The starting design is an 89-residue helical minibinder modelled against archaeal 50S ribosomal protein L13. All structures and outcomes described here are computed predictions, and none was measured in an experiment.

Target sequence: MVKVEKQSDKEMIIDAEDLPMGRLAAFVAKQALLGHKITIANCEKAIITGGKREVIAKFRQKRIRGTPEYGPFYPRKPEMIARRIVRGMVPRKKGRGRDAFARVHCVQGPLQGMQTVQVFKGPLRRHITLGELSRLI

Starting design: ESEEERRFYRSLAKRLSPEELRRYFLARGDELIAEVLAREKDPAKIQRVLVPRVFNIGLDLNVSFEVIQGMLAKIRQIRRELAAAAAAQ

Here is the predicted structure of the unmutated complex.
Amino acid sequence: MVKVEKQSDKEMIIDAEDLPMGRLAAFVAKQALLGHKITIANCEKAIITGGKREVIAKFRQKRIRGTPEYGPFYPRKPEMIARRIVRGMVPRKKGRGRDAFARVHCVQGPLQGMQTVQVFKGPLRRHITLGELSRLI
Amino acid sequence: ESEEERRFYRSLAKRLSPEELRRYFLARGDELIAEVLAREKDPAKIQRVLVPRVFNIGLDLNVSFEVIQGMLAKIRQIRRELAAAAAAQ
Repeated sequence: MVKVEKQSDKEMIIDAEDLPMGRLAAFVAKQALLGHKITIANCEKAIITGGKREVIAKFRQKRIRGTPEYGPFYPRKPEMIARRIVRGMVPRKKGRGRDAFARVHCVQGPLQGMQTVQVFKGPLRRHITLGELSRLI
Repeated sequence: ESEEERRFYRSLAKRLSPEELRRYFLARGDELIAEVLAREKDPAKIQRVLVPRVFNIGLDLNVSFEVIQGMLAKIRQIRRELAAAAAAQ
């Protein structure tokens, strides 16, 4: 009897609230390359660590670097920013990278059955959420 | 957070079995929860300190994502319970 291991095509749903976006994106890229379908929920609540002004300046430069005359070259919406960061960690020159990236989806807000807490309490230093970043770039 | 800490967890990932890593991660997560709960009262701040750190540790230890998600869910539930208790006052 041959035991057939199922290909990993089940959707992974990740609650991004308070997760560091860089580490999350690297993890998601790796899972997508392994064949997983991934949905990042609450993506606007993911964080980017580092000085707030430094992060804003970096992302504003990304938007300016292109040709702003005809619209945004680097996205402004949190789900698009998240997706763009994952894209940068997938080897897009190879066909498997293109297929892997197609498996990654980012949405704002929770998915059905997830509990979320909307909290702006407590000072958070050295970080900014994608939602905050979106509003400032 | 620290590069030394990250290097330590990655060295454990190379030396320990998957089951040993899972047990270590769960114990380390519970230890961190206890440490933060002893120092911080704000439910949102508790979660925001613990979630990214526990996530990073789990990735560096190379434990399964299911195990990582379980600990993150535990932390988020603690935050919800503390927030509900504060609101009931």

The binder presents its third and fourth helices to the target. On helix 3, V51, P52, F55 and L59 cover a patch around target L19, P20, R23, L24 and F27, flanked by salt bridges from R48 to target D18 and from D60 to target R23. On helix 4, F65 rests against target M12, I14 and F27, while Q69 and R76 hydrogen-bond to the target backbone. Each step swaps binder residues in the template, the best design so far, and is judged against it.

The first step, D60->Q, neutralizes the helix 3 aspartate paired with target R23. It is expected to hurt and is not kept. The variant cannot be placed reliably, but glutamine would forfeit the charge attraction, a plausible cost with binder R6 and R10 also near that arginine.

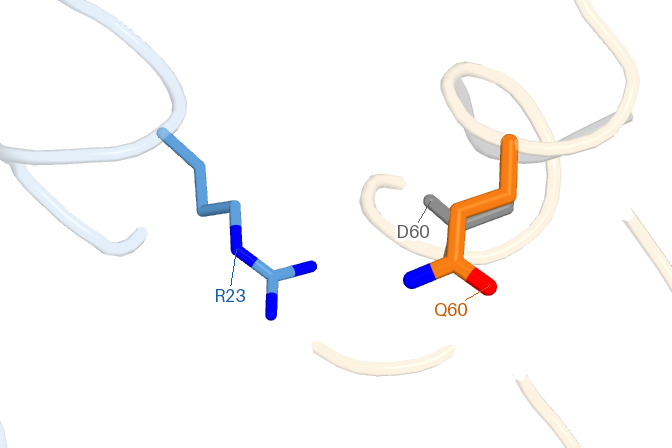
D60->Q beside target R23, with the old side chain gray, the new one orange and target residues blue. Here and below, any dashes link polar atoms that lie close in one sampled model; the text counts only contacts that most of the models share.

A44->E puts an acid on helix 3 where alanine touches target K121. The prediction is essentially unchanged, so the template stays. E44 lies near the like-charged target E17, which may offset any attraction to the lysine.

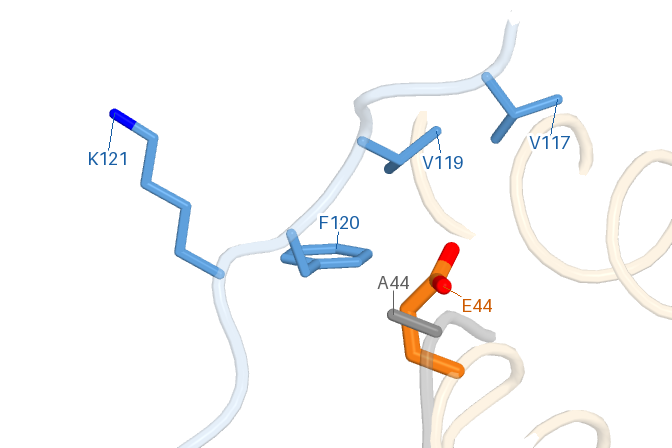
A44->E with target V117, V119, F120 and K121.

R48->Q and A83->L come together. R48 bridges to target D18 and hydrogen-bonds to target H127, whereas A83, on helix 4, has no stable partner. The pair is expected to help and becomes the template. Q48 only grazes target D18, P123 and L124, and L83 settles against target V117. The added hydrophobic contact may outweigh the lost salt bridge, though neither swap is tested alone.

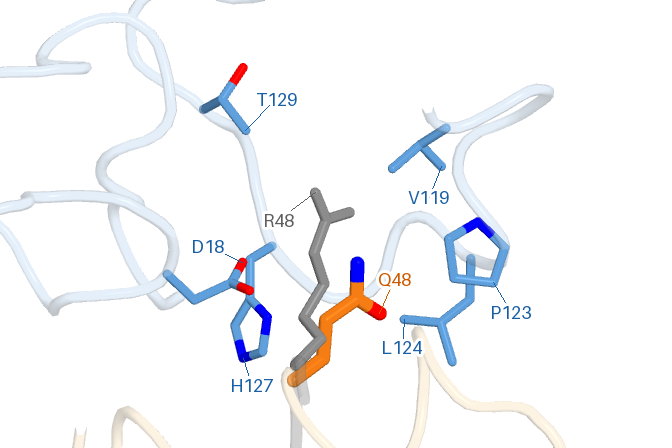
R48->Q with target D18, P123, L124 and H127.

The next step combines R10->K, on helix 1 near target R23, with P52->S, where proline rests on target P20. Together they are expected to hurt, and both are dropped. K10 makes no lasting contact, and S52 just brushes target D18 and P20, suggesting that a small polar side chain replaces the ring poorly.

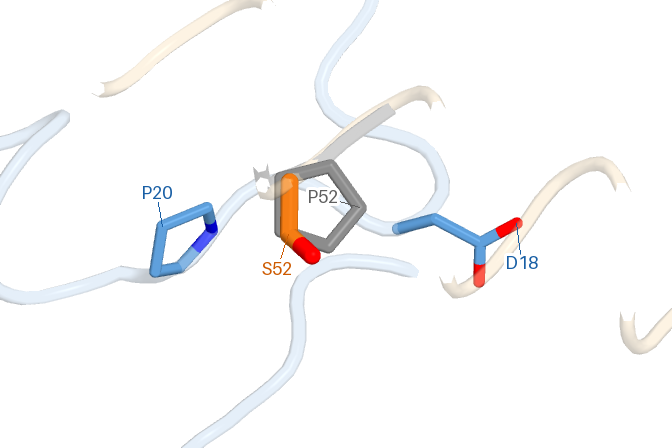
P52->S with target D18 and P20, the old binder overlaid on the new pose.

P52->S again removes the ring lying on target P20, now alongside L72->I, at a helix 4 leucine that skims target L19. This combination is expected to hurt badly. Both new residues make only faint contact, and binder R80 loses a hydrogen bond to target Q115, although binder Q48 and R79 gain contacts with target D18 and V119, respectively.

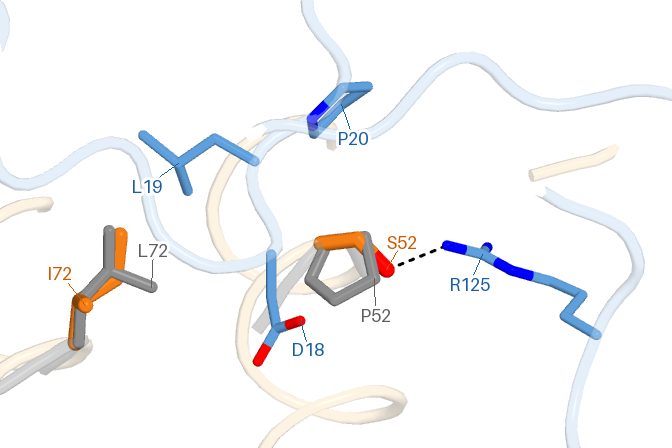
P52->S and L72->I with target D18, L19, P20 and R125.

P52->S is then made alone, isolating the contact with target P20. By itself it is expected to hurt. Serine again scarcely reaches target D18 and P20, so the likely cost is the lost nonpolar fit between the prolines, which a new contact from binder Q48 to target D18 does not repay.

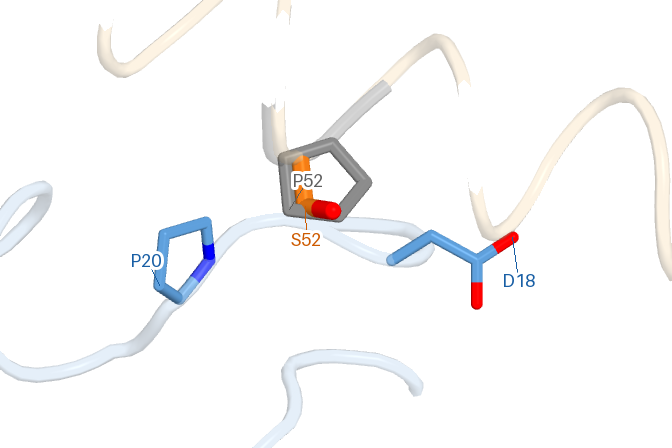
P52->S with target D18 and P20.

L72->I alone moves the branch point of the side chain skimming target L19. It is expected to make little difference and is not adopted. Isoleucine touches that residue just as lightly, so the contacts do not explain the larger penalty when it accompanies S52.

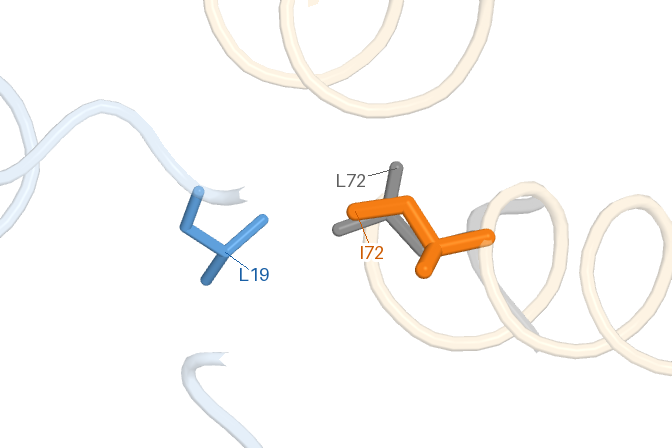
L72->I beside target L19.

A27->E, at a helix 2 position with no regular target contact, is paired with P52->S, opposite target P20. The two are expected to hurt greatly. S52 loosens the contact as before, and E27 finds no partner. The loss exceeds that of serine alone, implicating the glutamate for a reason not visible at the interface.

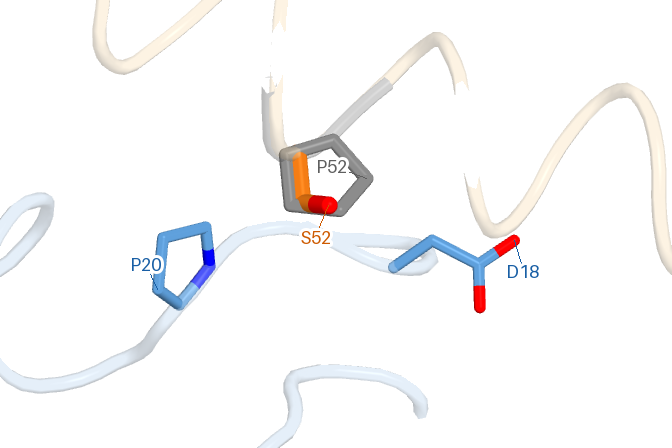
P52->S in the double swap, with target D18 and P20.

K45->V and F65->V shorten a helix 3 lysine touching target P123 and the phenylalanine lying on target M12, I14 and F27. The expected effect is neutral, and the template stands. Both valines keep those partners, and binder Q69 gains contacts with target I14 and the D15 backbone, while binder L83 leaves target V117. A smaller hydrophobe seems tolerable at 65, at least in this pairing.

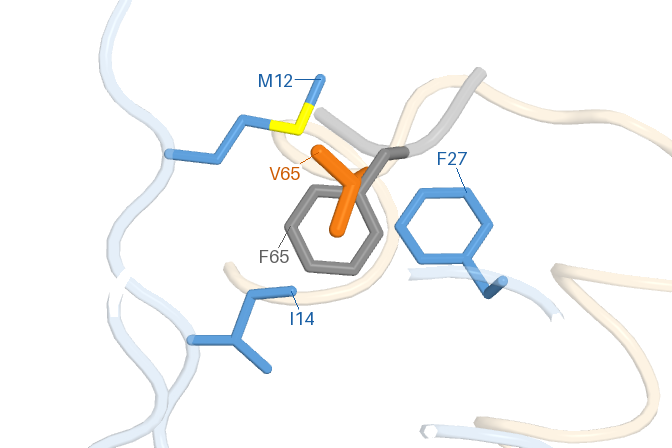
F65->V with target M12, I14 and F27.

R79->V replaces a helix 4 arginine that forms a salt bridge with target E17. This swap is expected to help, and it joins Q48 and L83 in the template. V79 lightly touches target V119, and binder Q47 now hydrogen-bonds to target E17. A compact nonpolar residue may suit the neighboring target valines, while the acid still has a polar partner.

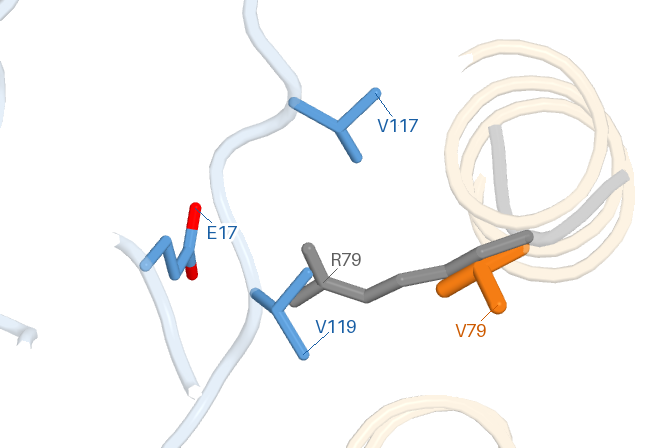
R79->V with target E17, V117 and V119.

E1->Y removes the N-terminal glutamate's salt bridge to target R23, and K45->L changes a lysine that has no persistent contact in this template. The step is expected to hurt and is set aside. Y1 and L45 merely graze target R23 and L124, respectively, probably too little to replace a charge pair.

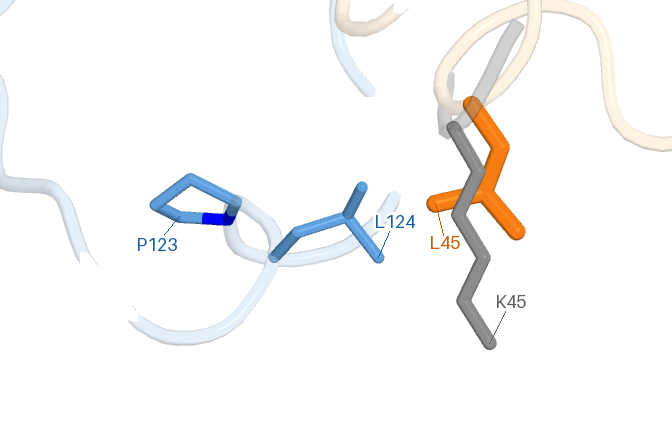
K45->L with target P123 and L124.

P52->G takes away the ring against target P20, while F65->I alters the residue covering target M12, I14 and F27. These swaps are expected to hurt. I65 retains its neighbors, but G52 hardly meets the target. The earlier serine and valine results make glycine the likelier cause, though it is not isolated.

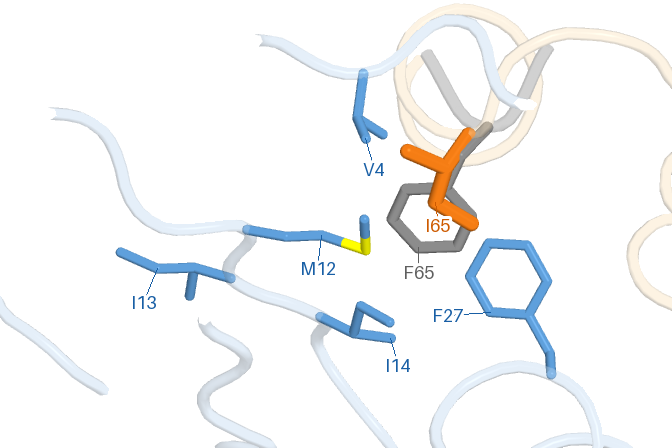
F65->I with target V4, M12, I13, I14 and F27.

K74->E reverses a charge on helix 4 at a site without a stable target contact. The reversal is expected to hurt severely. E74 has no target partner either, so direct contacts offer no explanation; altered overall charge or helix stability is possible.

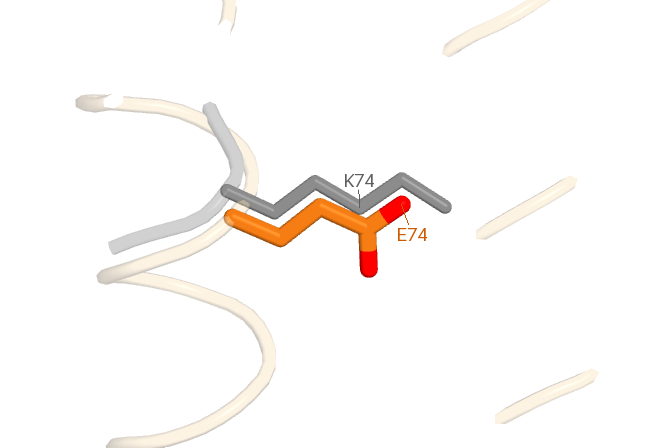
K74->E, with no target residue near enough to draw.

Q48->R restores arginine where glutamine brushes target D18, K121, R125 and H127, and N56->D charges a helix 3 residue loosely touching target P20 and R23. Jointly they are expected to hurt, leaving the template as it is. Yet R48 bridges to target D18 and leans on target H127, and D56 bridges to target R23. Stripping water from these charges may cost more than pairing them returns.

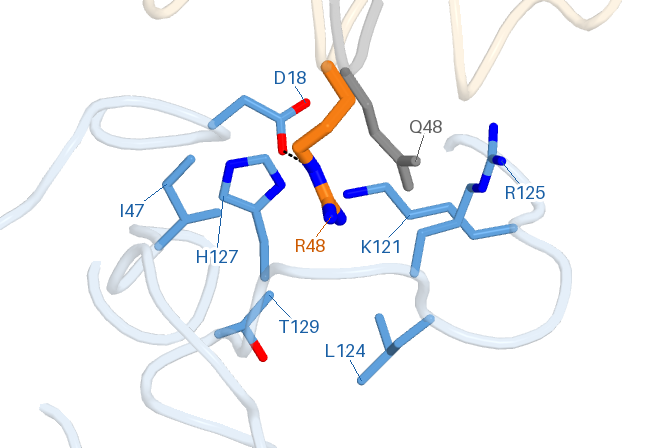
Q48->R with target D18, I47, K121, R125 and H127.

L83->E introduces an acid where leucine sits lightly against target V117, Q118 and V119. It is expected to hurt a great deal. E83 skims the same residues and target F120 without forming a salt bridge, and this largely nonpolar stretch probably disfavors a carboxylate.

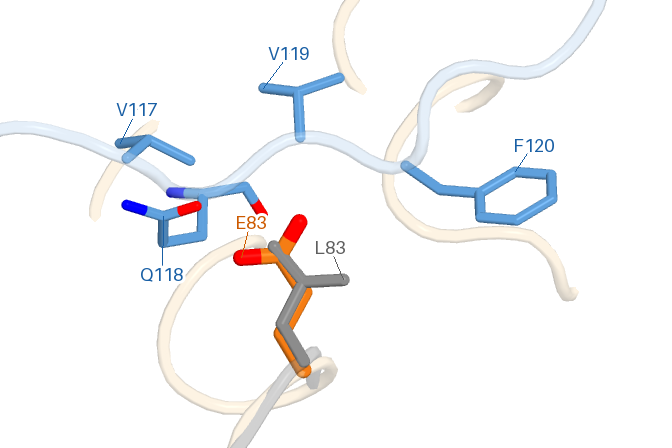
L83->E with target V117, Q118, V119 and F120.

F55->E replaces the ring nestled among target L19, P20, R23 and L24, while R80->Y changes a helix 4 arginine lying on target V117. The pair is expected to hurt heavily, and no dependable arrangement of the complex emerges. Putting a charge in the central hydrophobic patch is a likely cause, but the tyrosine may contribute.

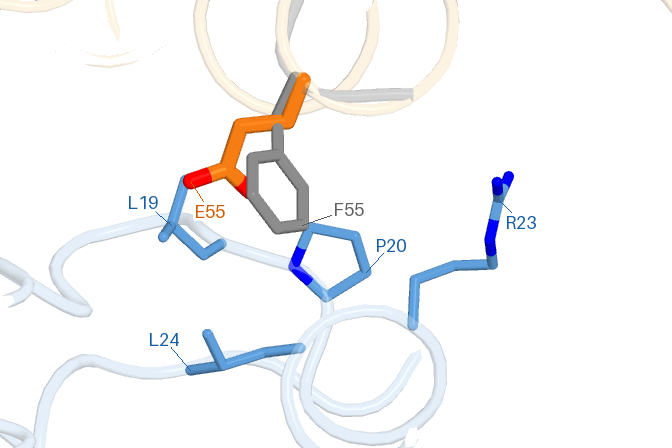
F55->E overlaid on the template's pose, with target L19, P20, R23 and L24.

Q48->F places an aromatic ring where glutamine grazes target D18, K121, R125 and H127, and F65->R puts a charge at the site facing target M12, I14 and F27. This step is expected to hurt sharply. The binder's placement becomes uncertain, perhaps because each swap mismatches its surroundings, polar at 48 and oily at 65.

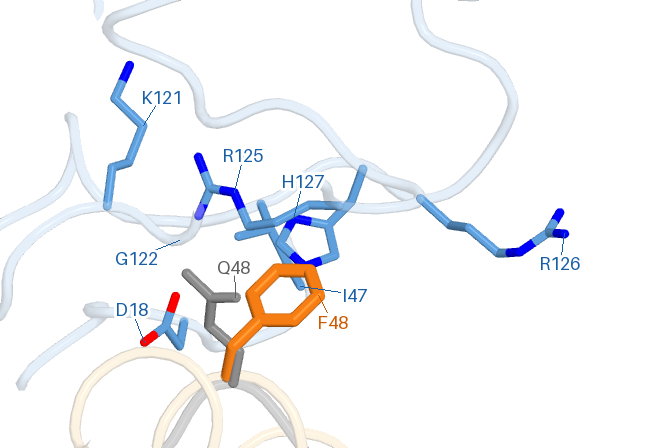
Q48->F overlaid on the template's pose, with target D18, K121, R125 and H127.

D42->R reverses the charge of a loop residue ahead of helix 3 that has no consistent target contact. It is expected to hurt substantially, and the complex cannot be modelled with confidence. Contacts do not account for this, though aspartate may stabilize the start of the helix.

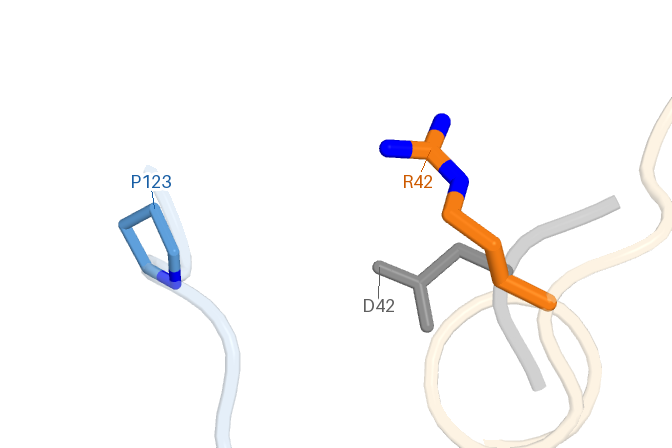
D42->R near target P123.

The best design carries R48->Q, R79->V and A83->L. Together these swaps are expected to help greatly relative to the start, and the interface is predicted with confidence.

Final design: ESEEERRFYRSLAKRLSPEELRRYFLARGDELIAEVLAREKDPAKIQQVLVPRVFNIGLDLNVSFEVIQGMLAKIRQIVRELLAAAAAQ

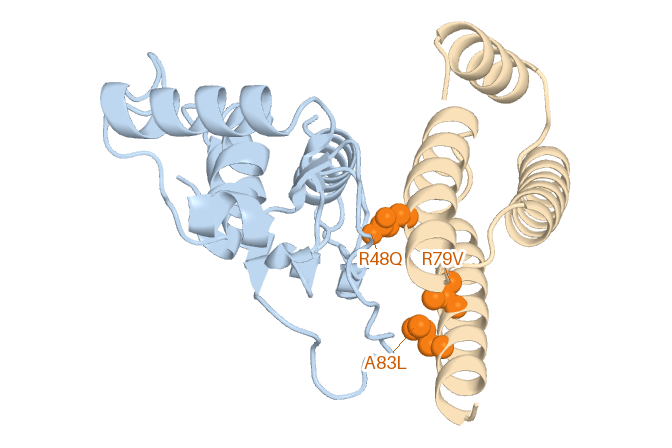
The final complex, with the target pale blue, the binder pale orange and side chains that differ from the start as orange spheres.

Against this target, the predictions favor a nonpolar binder center: proline at 52 on target P20, V51, F55 and L59 over the surrounding patch, and a hydrophobe at 65 facing target M12, I14 and F27. Around it, they favor an acid at 60, and probably at 1, for target R23. Binder Q47, Q69 and R76 supply hydrogen bonds along target I13 to D18, although these positions are never varied. Near target V117 and V119, the preferred design has valine at 79 and leucine at 83, and it keeps a neutral glutamine at 48 beside target D18. The predictions argue against serine or glycine at 52, an acid at 83, charge reversals at 42 and 74 and, on the evidence of paired swaps, an acid at 27 or 55 or arginine at 65. They do not reward every salt bridge, so a new charge pair should not be assumed to help.